# A nanobody against a Lokiarchaeota Roadblock/LAMTOR2 protein

The target was a Roadblock/LAMTOR2 domain-containing protein from a Candidatus Lokiarchaeota archaeon, and the sequence used may be one domain of it. The site covered the N-terminal helix, the loop after it, and a nearby strand running into a glycine-rich loop. All structures and outcomes here were computed, and none was measured.

Target sequence: MSKAEIEPKLAGIMSEIAEVEGIVAFDPKGDVISGQTIGGDDVQKIAKTASDLLPRLTLLGSSIQKGSPREVTIGLTKGYAIIVFGTKYSIMCFVGEDAKTQLGLLSRQIKEIAN

Starting nanobody: EVQLVESGGGVVQPGGSLRLSCVASRITFRYNTMAWYRQTPGNQRDWLATIVSDRKKKYADSVKGRFTVSRDNAKNTVYLQMNSLRPEDTALYYCRDLQTQYWGQGTLVTVSS

Computed backbone of the complex, before any changes:
Amino acid sequence: MSKAEIEPKLAGIMSEIAEVEGIVAFDPKGDVISGQTIGGDDVQKIAKTASDLLPRLTLLGSSIQKGSPREVTIGLTKGYAIIVFGTKYSIMCFVGEDAKTQLGLLSRQIKEIAN
Amino acid sequence: EVQLVESGGGVVQPGGSLRLSCVASRITFRYNTMAWYRQTPGNQRDWLATIVSDRKKKYADSVKGRFTVSRDNAKNTVYLQMNSLRPEDTALYYCRDLQTQYWGQGTLVTVSS
Repeated sequence: MSKAEIEPKLAGIMSEIAEVEGIVAFDPKGDVISGQTIGGDDVQKIAKTASDLLPRLTLLGSSIQKGSPREVTIGLTKGYAIIVFGTKYSIMCFVGEDAKTQLGLLSRQIKEIAN
Repeated sequence: EVQLVESGGGVVQPGGSLRLSCVASRITFRYNTMAWYRQTPGNQRDWLATIVSDRKKKYADSVKGRFTVSRDNAKNTVYLQMNSLRPEDTALYYCRDLQTQYWGQGTLVTVSS
């Protein structure tokens, strides 16, 4: 998908799902394609940090003979993050503590955009 | 290309109020997350408030209870209502489109006797 096609879809998730606190799309080098957060966060730093997980997750997937990573969900002390690794770009979304029940829906919606 | 134009800055006495406006052109404003920042000379721009929708907003601790962000999507405009102004609120105020990362040129607010 082009950047122009991605931006409206990310904005839709950000505006329509109350629990979403940020959503960031980035390329394999960790450079931001599009990103929005509610708290004024440094989206370039977020994207770079998220992209740096990929080599370690790839080693893990290989070590257990399950192939390349497609998705990771991270439980954190104040919330959750989901990262979907696409072939052209990846998408990270993060939510607060009270959004645990929304993670499955968010994962599905993010995967549809990242394809 | 996207343009953001802030207005409404001026000189006001401590305890006074101002309402800043930011008009966006050439974007699909309805879905864009908008934010306000301010900057004093020699310092980085400080985040103040973010608005996604009327029901989805966030404020920096330094302005909670005094500043209110709102938007009018029909006019492609975001507002910052500033109440109970203090001399330390003196700054250049910027709006920012967080989807496109564009900044406005800023509007000056001076709070002094």

Numbering is sequential along each chain, not by an antibody scheme.

## The starting interface

Binder Thr33 in CDR1 hydrogen-bonded to target Gln36, and binder Gln99 in CDR3 bonded to both Gln36 and the backbone of target Glu7. In CDR2, Thr50 bonded to the backbone of target Ile38, Val52 lay against target Met14 and Ser15, and Lys56 bonded to the backbone of target Met14, Ile17 and Val20. Binder Lys58 and framework Trp47 covered the target's Ile38 to Gly40 loop.

## CDR1 and CDR3 around target Gln36

Trial 1, Tyr31Phe/Thr33Leu in CDR1, was predicted to bind more weakly than the start. Tyr31 had only grazed target Ala11 and Gln36, whereas Thr33 had hydrogen-bonded to Gln36. Both mutations removed a hydroxyl, but the variant could not be placed confidently on the target, so the cause was unclear.

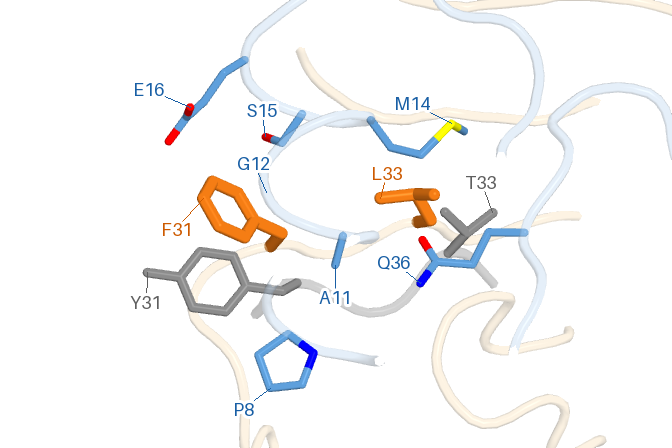
Thr33Leu and Tyr31Phe near target Ala11, Met14 and Gln36, with old side chains gray, new ones orange and target residues blue. Only one of the repeated predictions is pictured each time, with dashes for its possible hydrogen bonds; some don't hold up in repeat predictions, and the text doesn't count them.

Trial 2 made Asn32Lys/Thr33Leu/Gln99Asn, and predicted affinity was far lower. Asn32 had been at the fringe of target Gln36, while Thr33 and Gln99 both bonded to it. Changing both partners together may have loosened that contact, though no reliable pose was available to check. The start remained the running best.

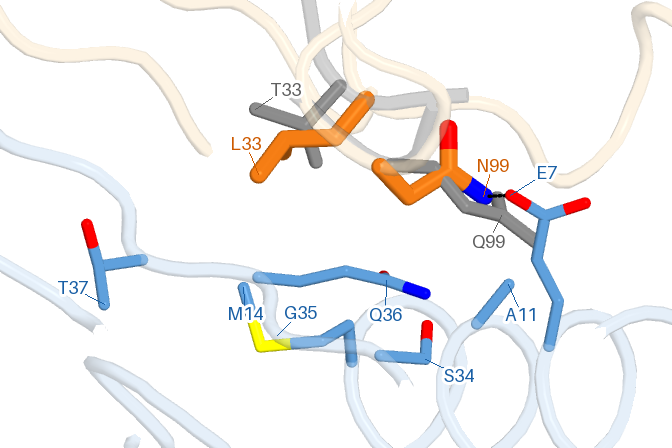
Gln99Asn and Thr33Leu beside target Glu7, Gly35 and Gln36.

Trial 3, Leu98Ile/Gln99Met in CDR3, left predicted affinity about the same and was not kept. Ile98 rested against target Gln36, which Leu98 had only brushed. Met99 still lay on target Glu7 and Gln36 but lacked the glutamine's hydrogen bonds, suggesting that those bonds were dispensable or that packing made up for them.

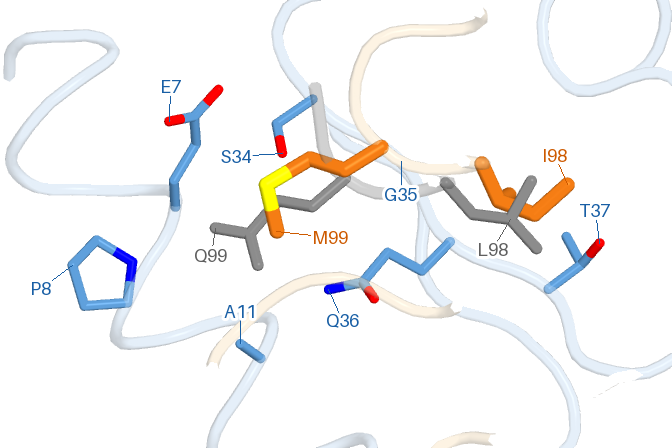
Gln99Met and Leu98Ile next to target Glu7, Gln36 and Thr37.

## CDR2 and its neighbours

For trial 4, Phe29Ile/Lys57Met, the predicted effect was negative. Phe29 in CDR1 had no steady target contact, and Lys57 in CDR2 scarcely reached target Ile38. The variant's pose was uncertain, and the old contacts did not explain the loss.

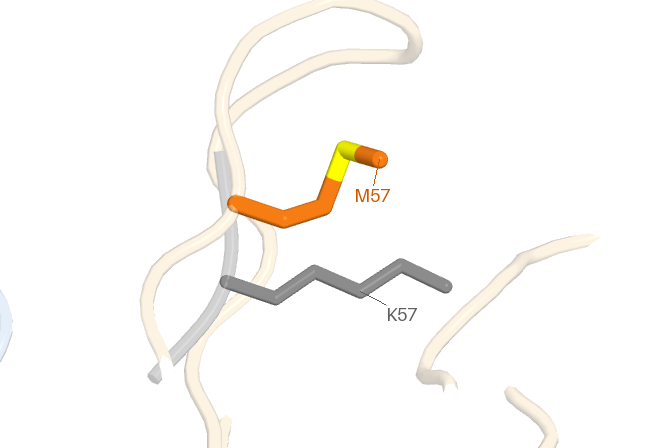
Lys57Met, with no target residue close enough to be drawn.

Trial 5, Thr50Val/Val52Leu/Gln101Glu, was predicted to bind much more weakly. No dependable pose emerged, but valine lacks the hydroxyl with which Thr50 could bond to the backbone of target Ile38. Leucine also added bulk where Val52 met target Met14 and Ser15, and Glu101 added charge at a CDR3 position only marginally near target Gly35 and Val43. Any of these could have contributed.

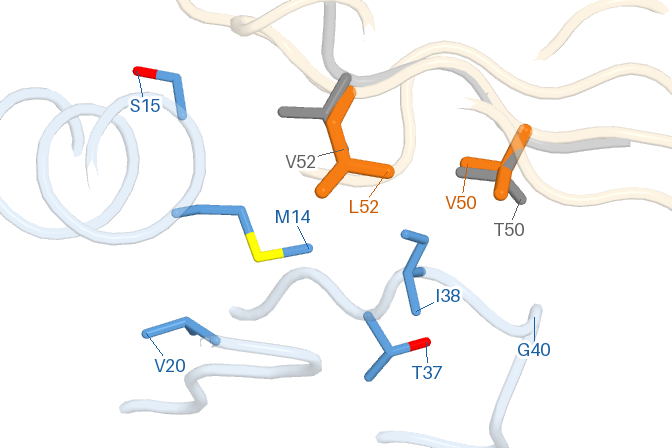
Val52Leu and Thr50Val near target Met14, Ser15 and Ile38, with the variant laid onto the earlier design's pose.

With Thr33Arg/Val52Ile/Lys56Leu in trial 6, predicted affinity was lower. The mutations put a long, charged side chain by target Gln36, enlarged binder position 52, and removed the Lys56 amine. That amine suits the exposed backbone carbonyls at the end of a helix, here around target Met14, Ile17 and Val20, and leucine cannot bond to them. Without a trustworthy pose, this remained one plausible cause among several.

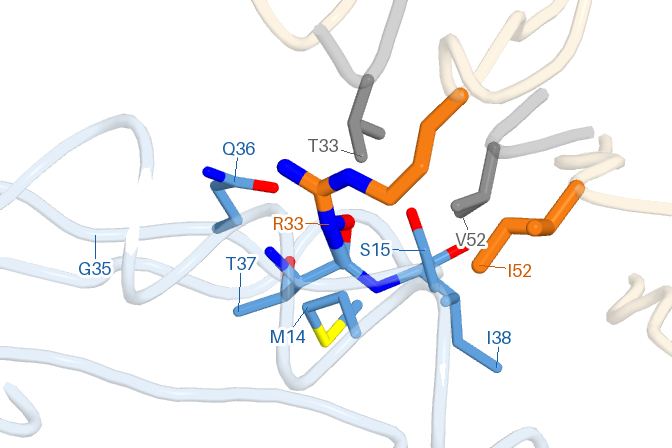
Thr33Arg and Val52Ile among target Met14, Ser15, Gln36 and Ile38.

Trial 7, Tyr31Val/Val52Tyr, had a large negative predicted effect and left the start as the running best. It shrank a lightly engaged CDR1 residue and put a ring where Val52 had fitted against target Met14 and Ser15. Crowding at the helix was a reasonable guess, although the complex was not confidently modelled.

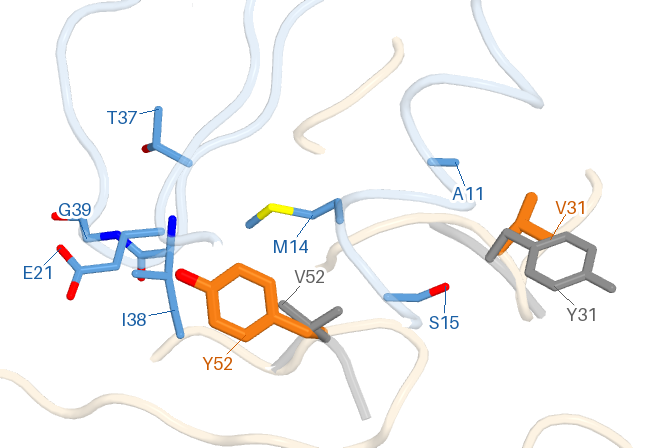
Val52Tyr and Tyr31Val, laid onto the earlier design's pose, near target Ala11, Met14, Ser15 and Ile38.

## The helix at target Lys3 and Glu7

Trial 8, Asn32Lys/Gln99Asn/Thr100Asp, was predicted to bind more tightly and became the running best. Lys32 formed a salt bridge with target Glu7, and Asp100 formed one with target Lys3, where the old residues had contributed little. Each also sat near a like charge, Lys32 by Lys3 and Asp100 by Glu7. The shorter Asn99 kept its packing on target Gln36 but gave up the glutamine's hydrogen bonds, and binder Thr33 lost its backbone bond to Gln36.

Trial 2 had shared Lys32 and Asn99, but with Leu33 and without Asp100. The contrast suggested that the two opposite charges worked as a pair, though it did not isolate the aspartate.

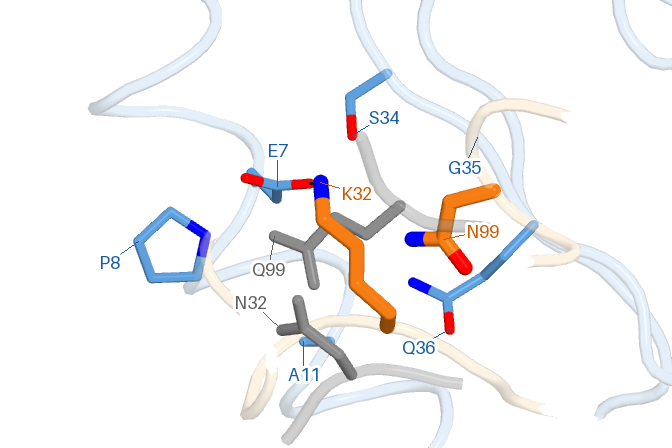
Gln99Asn and Asn32Lys beside target Glu7, Pro8 and Gln36.

In trial 9, Val52Gln/Asn99Gln made predicted affinity far lower than the running best's, and the pose became unreliable. Glutamine had been workable at binder position 99 in the start, albeit with different neighbours. Suspicion therefore leaned toward the longer, polar side chain at position 52, against target Met14.

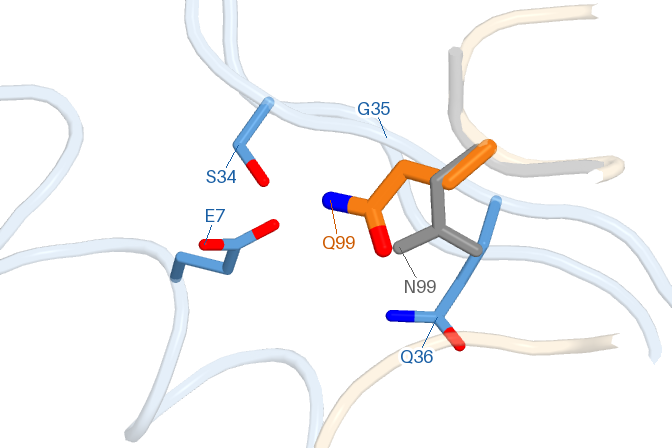
Asn99Gln near target Glu7, Gly35 and Gln36, shown on the earlier design's pose.

## CDR1 between the helix and the strand

The predicted effect of trial 10, Tyr31Trp/Thr33Val/Arg96Lys, was negative. Tyr31 by now lay on target Glu7, Pro8 and Ala11, and tryptophan covered the same residues. Val33 traded a hydrogen bond with target Gln36 for simple packing, and Lys96 in CDR3 lost the arginine's faint contact with target Gly40. The variant seemed to give up a polar contact without reaching any new surface.

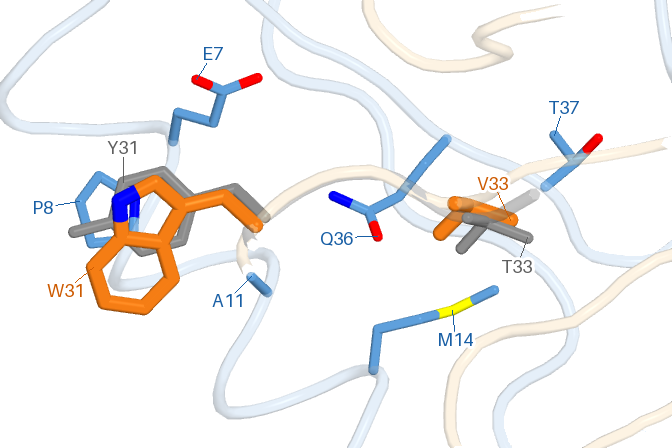
Tyr31Trp and Thr33Val against target Glu7, Pro8, Ala11 and Gln36.

Trial 11, Phe29Ile/Thr33Leu, was predicted to bind much more tightly and became the running best. Leu33 also gave up the threonine's bond to target Gln36, but it reached across target Met14, Gln36, Thr37 and Ile38, bridging helix and strand with nonpolar surface. Binder Tyr31 gained a backbone hydrogen bond to Gln36, while Ile29, like Phe29, made no steady contact.

Leucine's reach was the likelier explanation, but it was not tested alone. Both mutations had appeared in weaker variants, Leu33 in trials 1 and 2 and Ile29 in trial 4, so any benefit apparently depended on the surrounding residues.

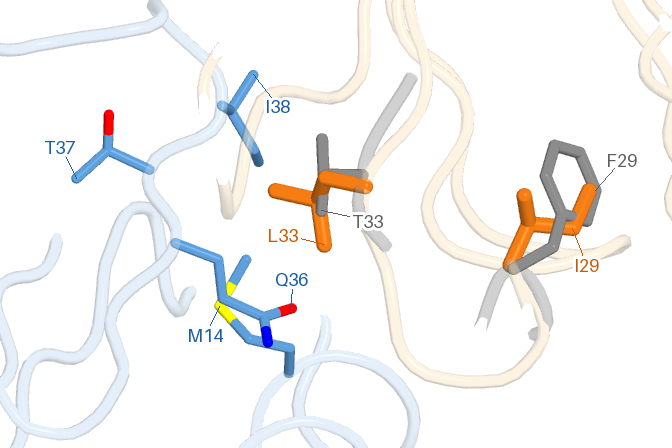
Thr33Leu and Phe29Ile, with target Met14, Gln36, Thr37 and Ile38.

## CDR3 and CDR2 along the strand and loop

Trial 12 introduced Lys58Phe/Asn99Lys, and predicted affinity fell sharply. In the running best, Lys58 lay on target Ile38, and Asn99 had come to hydrogen-bond with target Glu7 while touching Gln36. A lysine might have paired with Glu7, but it would also have added positive charge to a patch already holding binder Lys32. With no confident placement, neither mutation could be singled out.

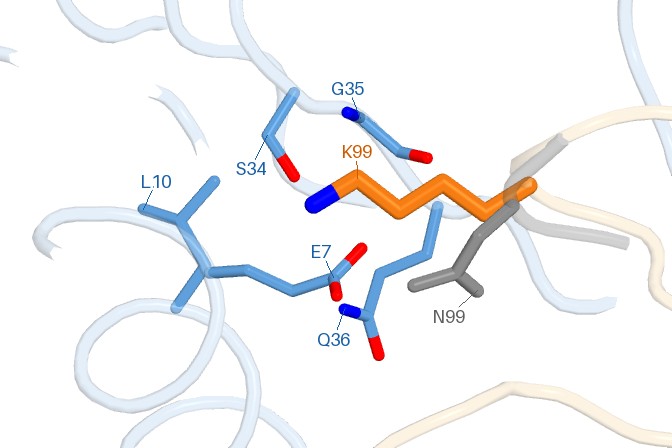
Asn99Lys near target Glu7, Leu10 and Gln36, overlaid on the earlier design's pose.

Ser53Phe/Asn99Tyr, in trial 13, was also predicted to bind far more weakly. Rings replaced a CDR2 serine that skimmed target Ser15 and the asparagine between target Glu7 and Gln36. They may have been too bulky, but the pose was too uncertain to tell.

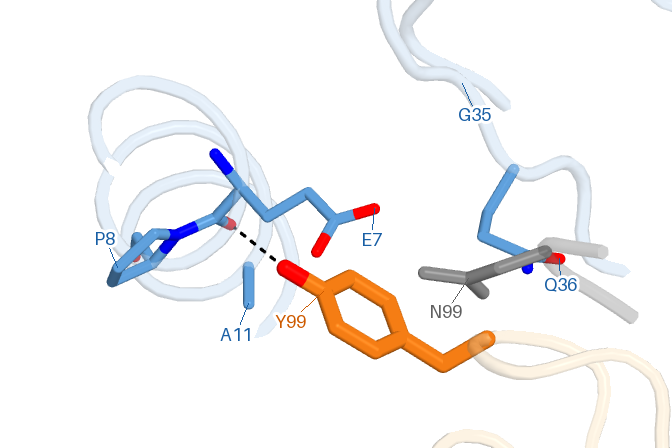
Asn99Tyr among target Glu7, Pro8, Ala11 and Gln36.

For trial 14, Leu98Asn/Gln101Gly, the predicted effect was positive, and both mutations were carried forward. Asn98 kept the leucine's contact with target Gly40 and added a hydrogen bond to the backbone of target Ile38. Binder framework Tyr37 and CDR3 Arg96 gained bonds to the backbone of target Gly39 and Gly40, respectively, while binder Tyr31 lost its backbone bond to Gln36. Glycines leave backbone accessible, which probably suited polar partners. Position 101 had no steady contact before or after, though an indirect effect on CDR3 shape was possible.

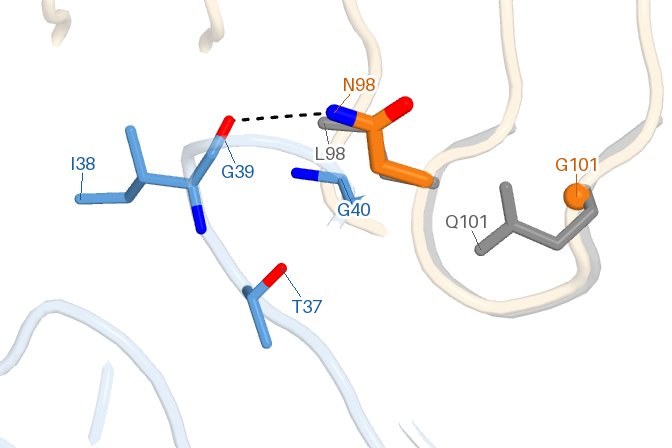
Leu98Asn and Gln101Gly, with target Thr37, Ile38, Gly39 and Gly40.

## The helix face and target Ile38

Trial 15, Thr50Ser/Ser53Leu/Asp100Gly, gave far lower predicted affinity. Ser50 lost the bond to target Ile38 and hardly touched it, and Gly100 lost the salt bridge to target Lys3. Binder Leu33 also slipped off target Met14, and binder Tyr37 lost its bond to Gly39.

There were gains: Leu53 settled on target Ala11 and Ser15, binder Val52 reached Ala11, and binder Tyr31 and Asn99 bonded to target Gln36 and Gly35, respectively. Some like-charge contacts also disappeared. These changes apparently could not replace the lost anchors.

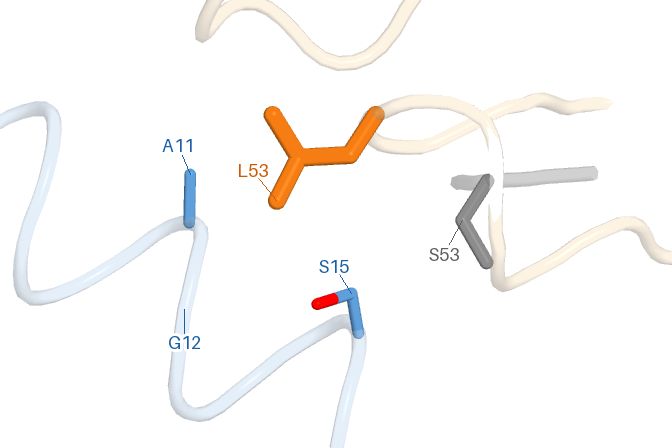
Ser53Leu beside target Ala11, Gly12 and Ser15.

Trial 16, Leu33Ile/Val52Phe, was predicted to bind much more weakly and was discarded. Both original residues had rested on target Met14 and Ile38. Isoleucine branches closer to the backbone than leucine, and phenylalanine is much larger than valine, so a poor fit was plausible, though no reliable pose showed it.

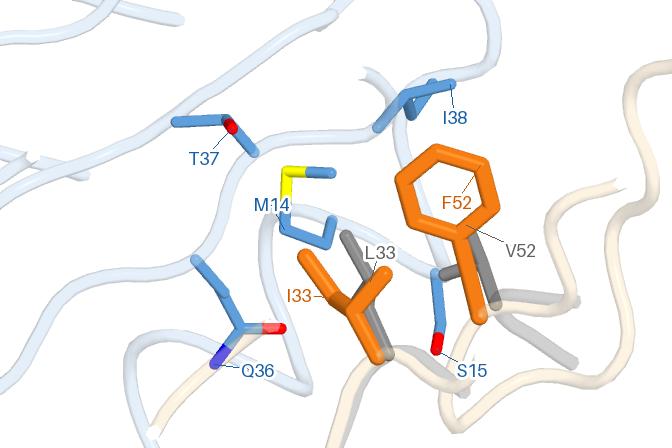
Leu33Ile and Val52Phe around target Met14, Gln36 and Ile38, placed on the earlier design's pose.

## The whole complex

The best design overall came from trial 14 and carried Phe29Ile/Asn32Lys/Thr33Leu/Leu98Asn/Gln99Asn/Thr100Asp/Gln101Gly. It was predicted to bind far more tightly than the start, with a confidently modelled interface.

Final nanobody: EVQLVESGGGVVQPGGSLRLSCVASRITIRYKLMAWYRQTPGNQRDWLATIVSDRKKKYADSVKGRFTVSRDNAKNTVYLQMNSLRPEDTALYYCRDNNDGYWGQGTLVTVSS

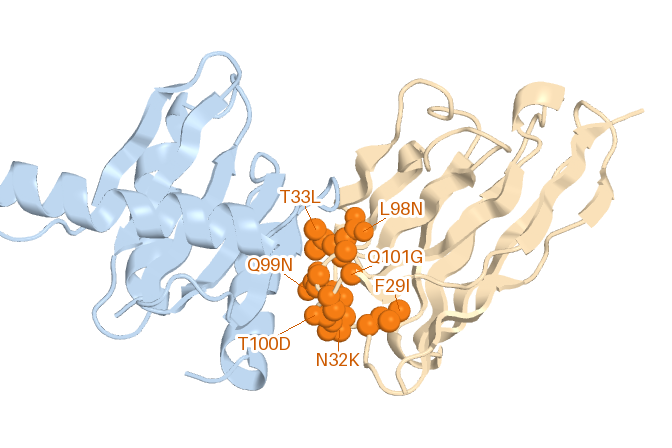
The final complex, with the target pale blue, the binder pale orange and side chains that differ from the start as orange spheres.

## What this target wants from a binder

The predictions favored a closely fitted nonpolar centre on target Met14 and Ile38, supplied by binder Leu33 and Val52, with Lys58 also on Ile38. Leucine was favored only once Lys32, Asn99 and Asp100 were present, and alongside Ile29. At the helix, the predictions favored binder Lys32 and Asp100 opposite target Glu7 and Lys3, a compact polar Asn99 by Glu7, and Tyr31 over Pro8 and Ala11.

Exposed target backbone was best matched by hydrogen-bond donors: binder Lys56 at the helix end, Thr50 and Asn98 at Ile38, and Tyr37 and Arg96 at the glycines.

The predictions argued against enlarging binder Val52, replacing Thr50 or Lys56, removing Asp100, and putting lysine or tyrosine at position 99. Because every trial combined mutations, these preferences were inferred from groups of changes, and none was established for a single residue.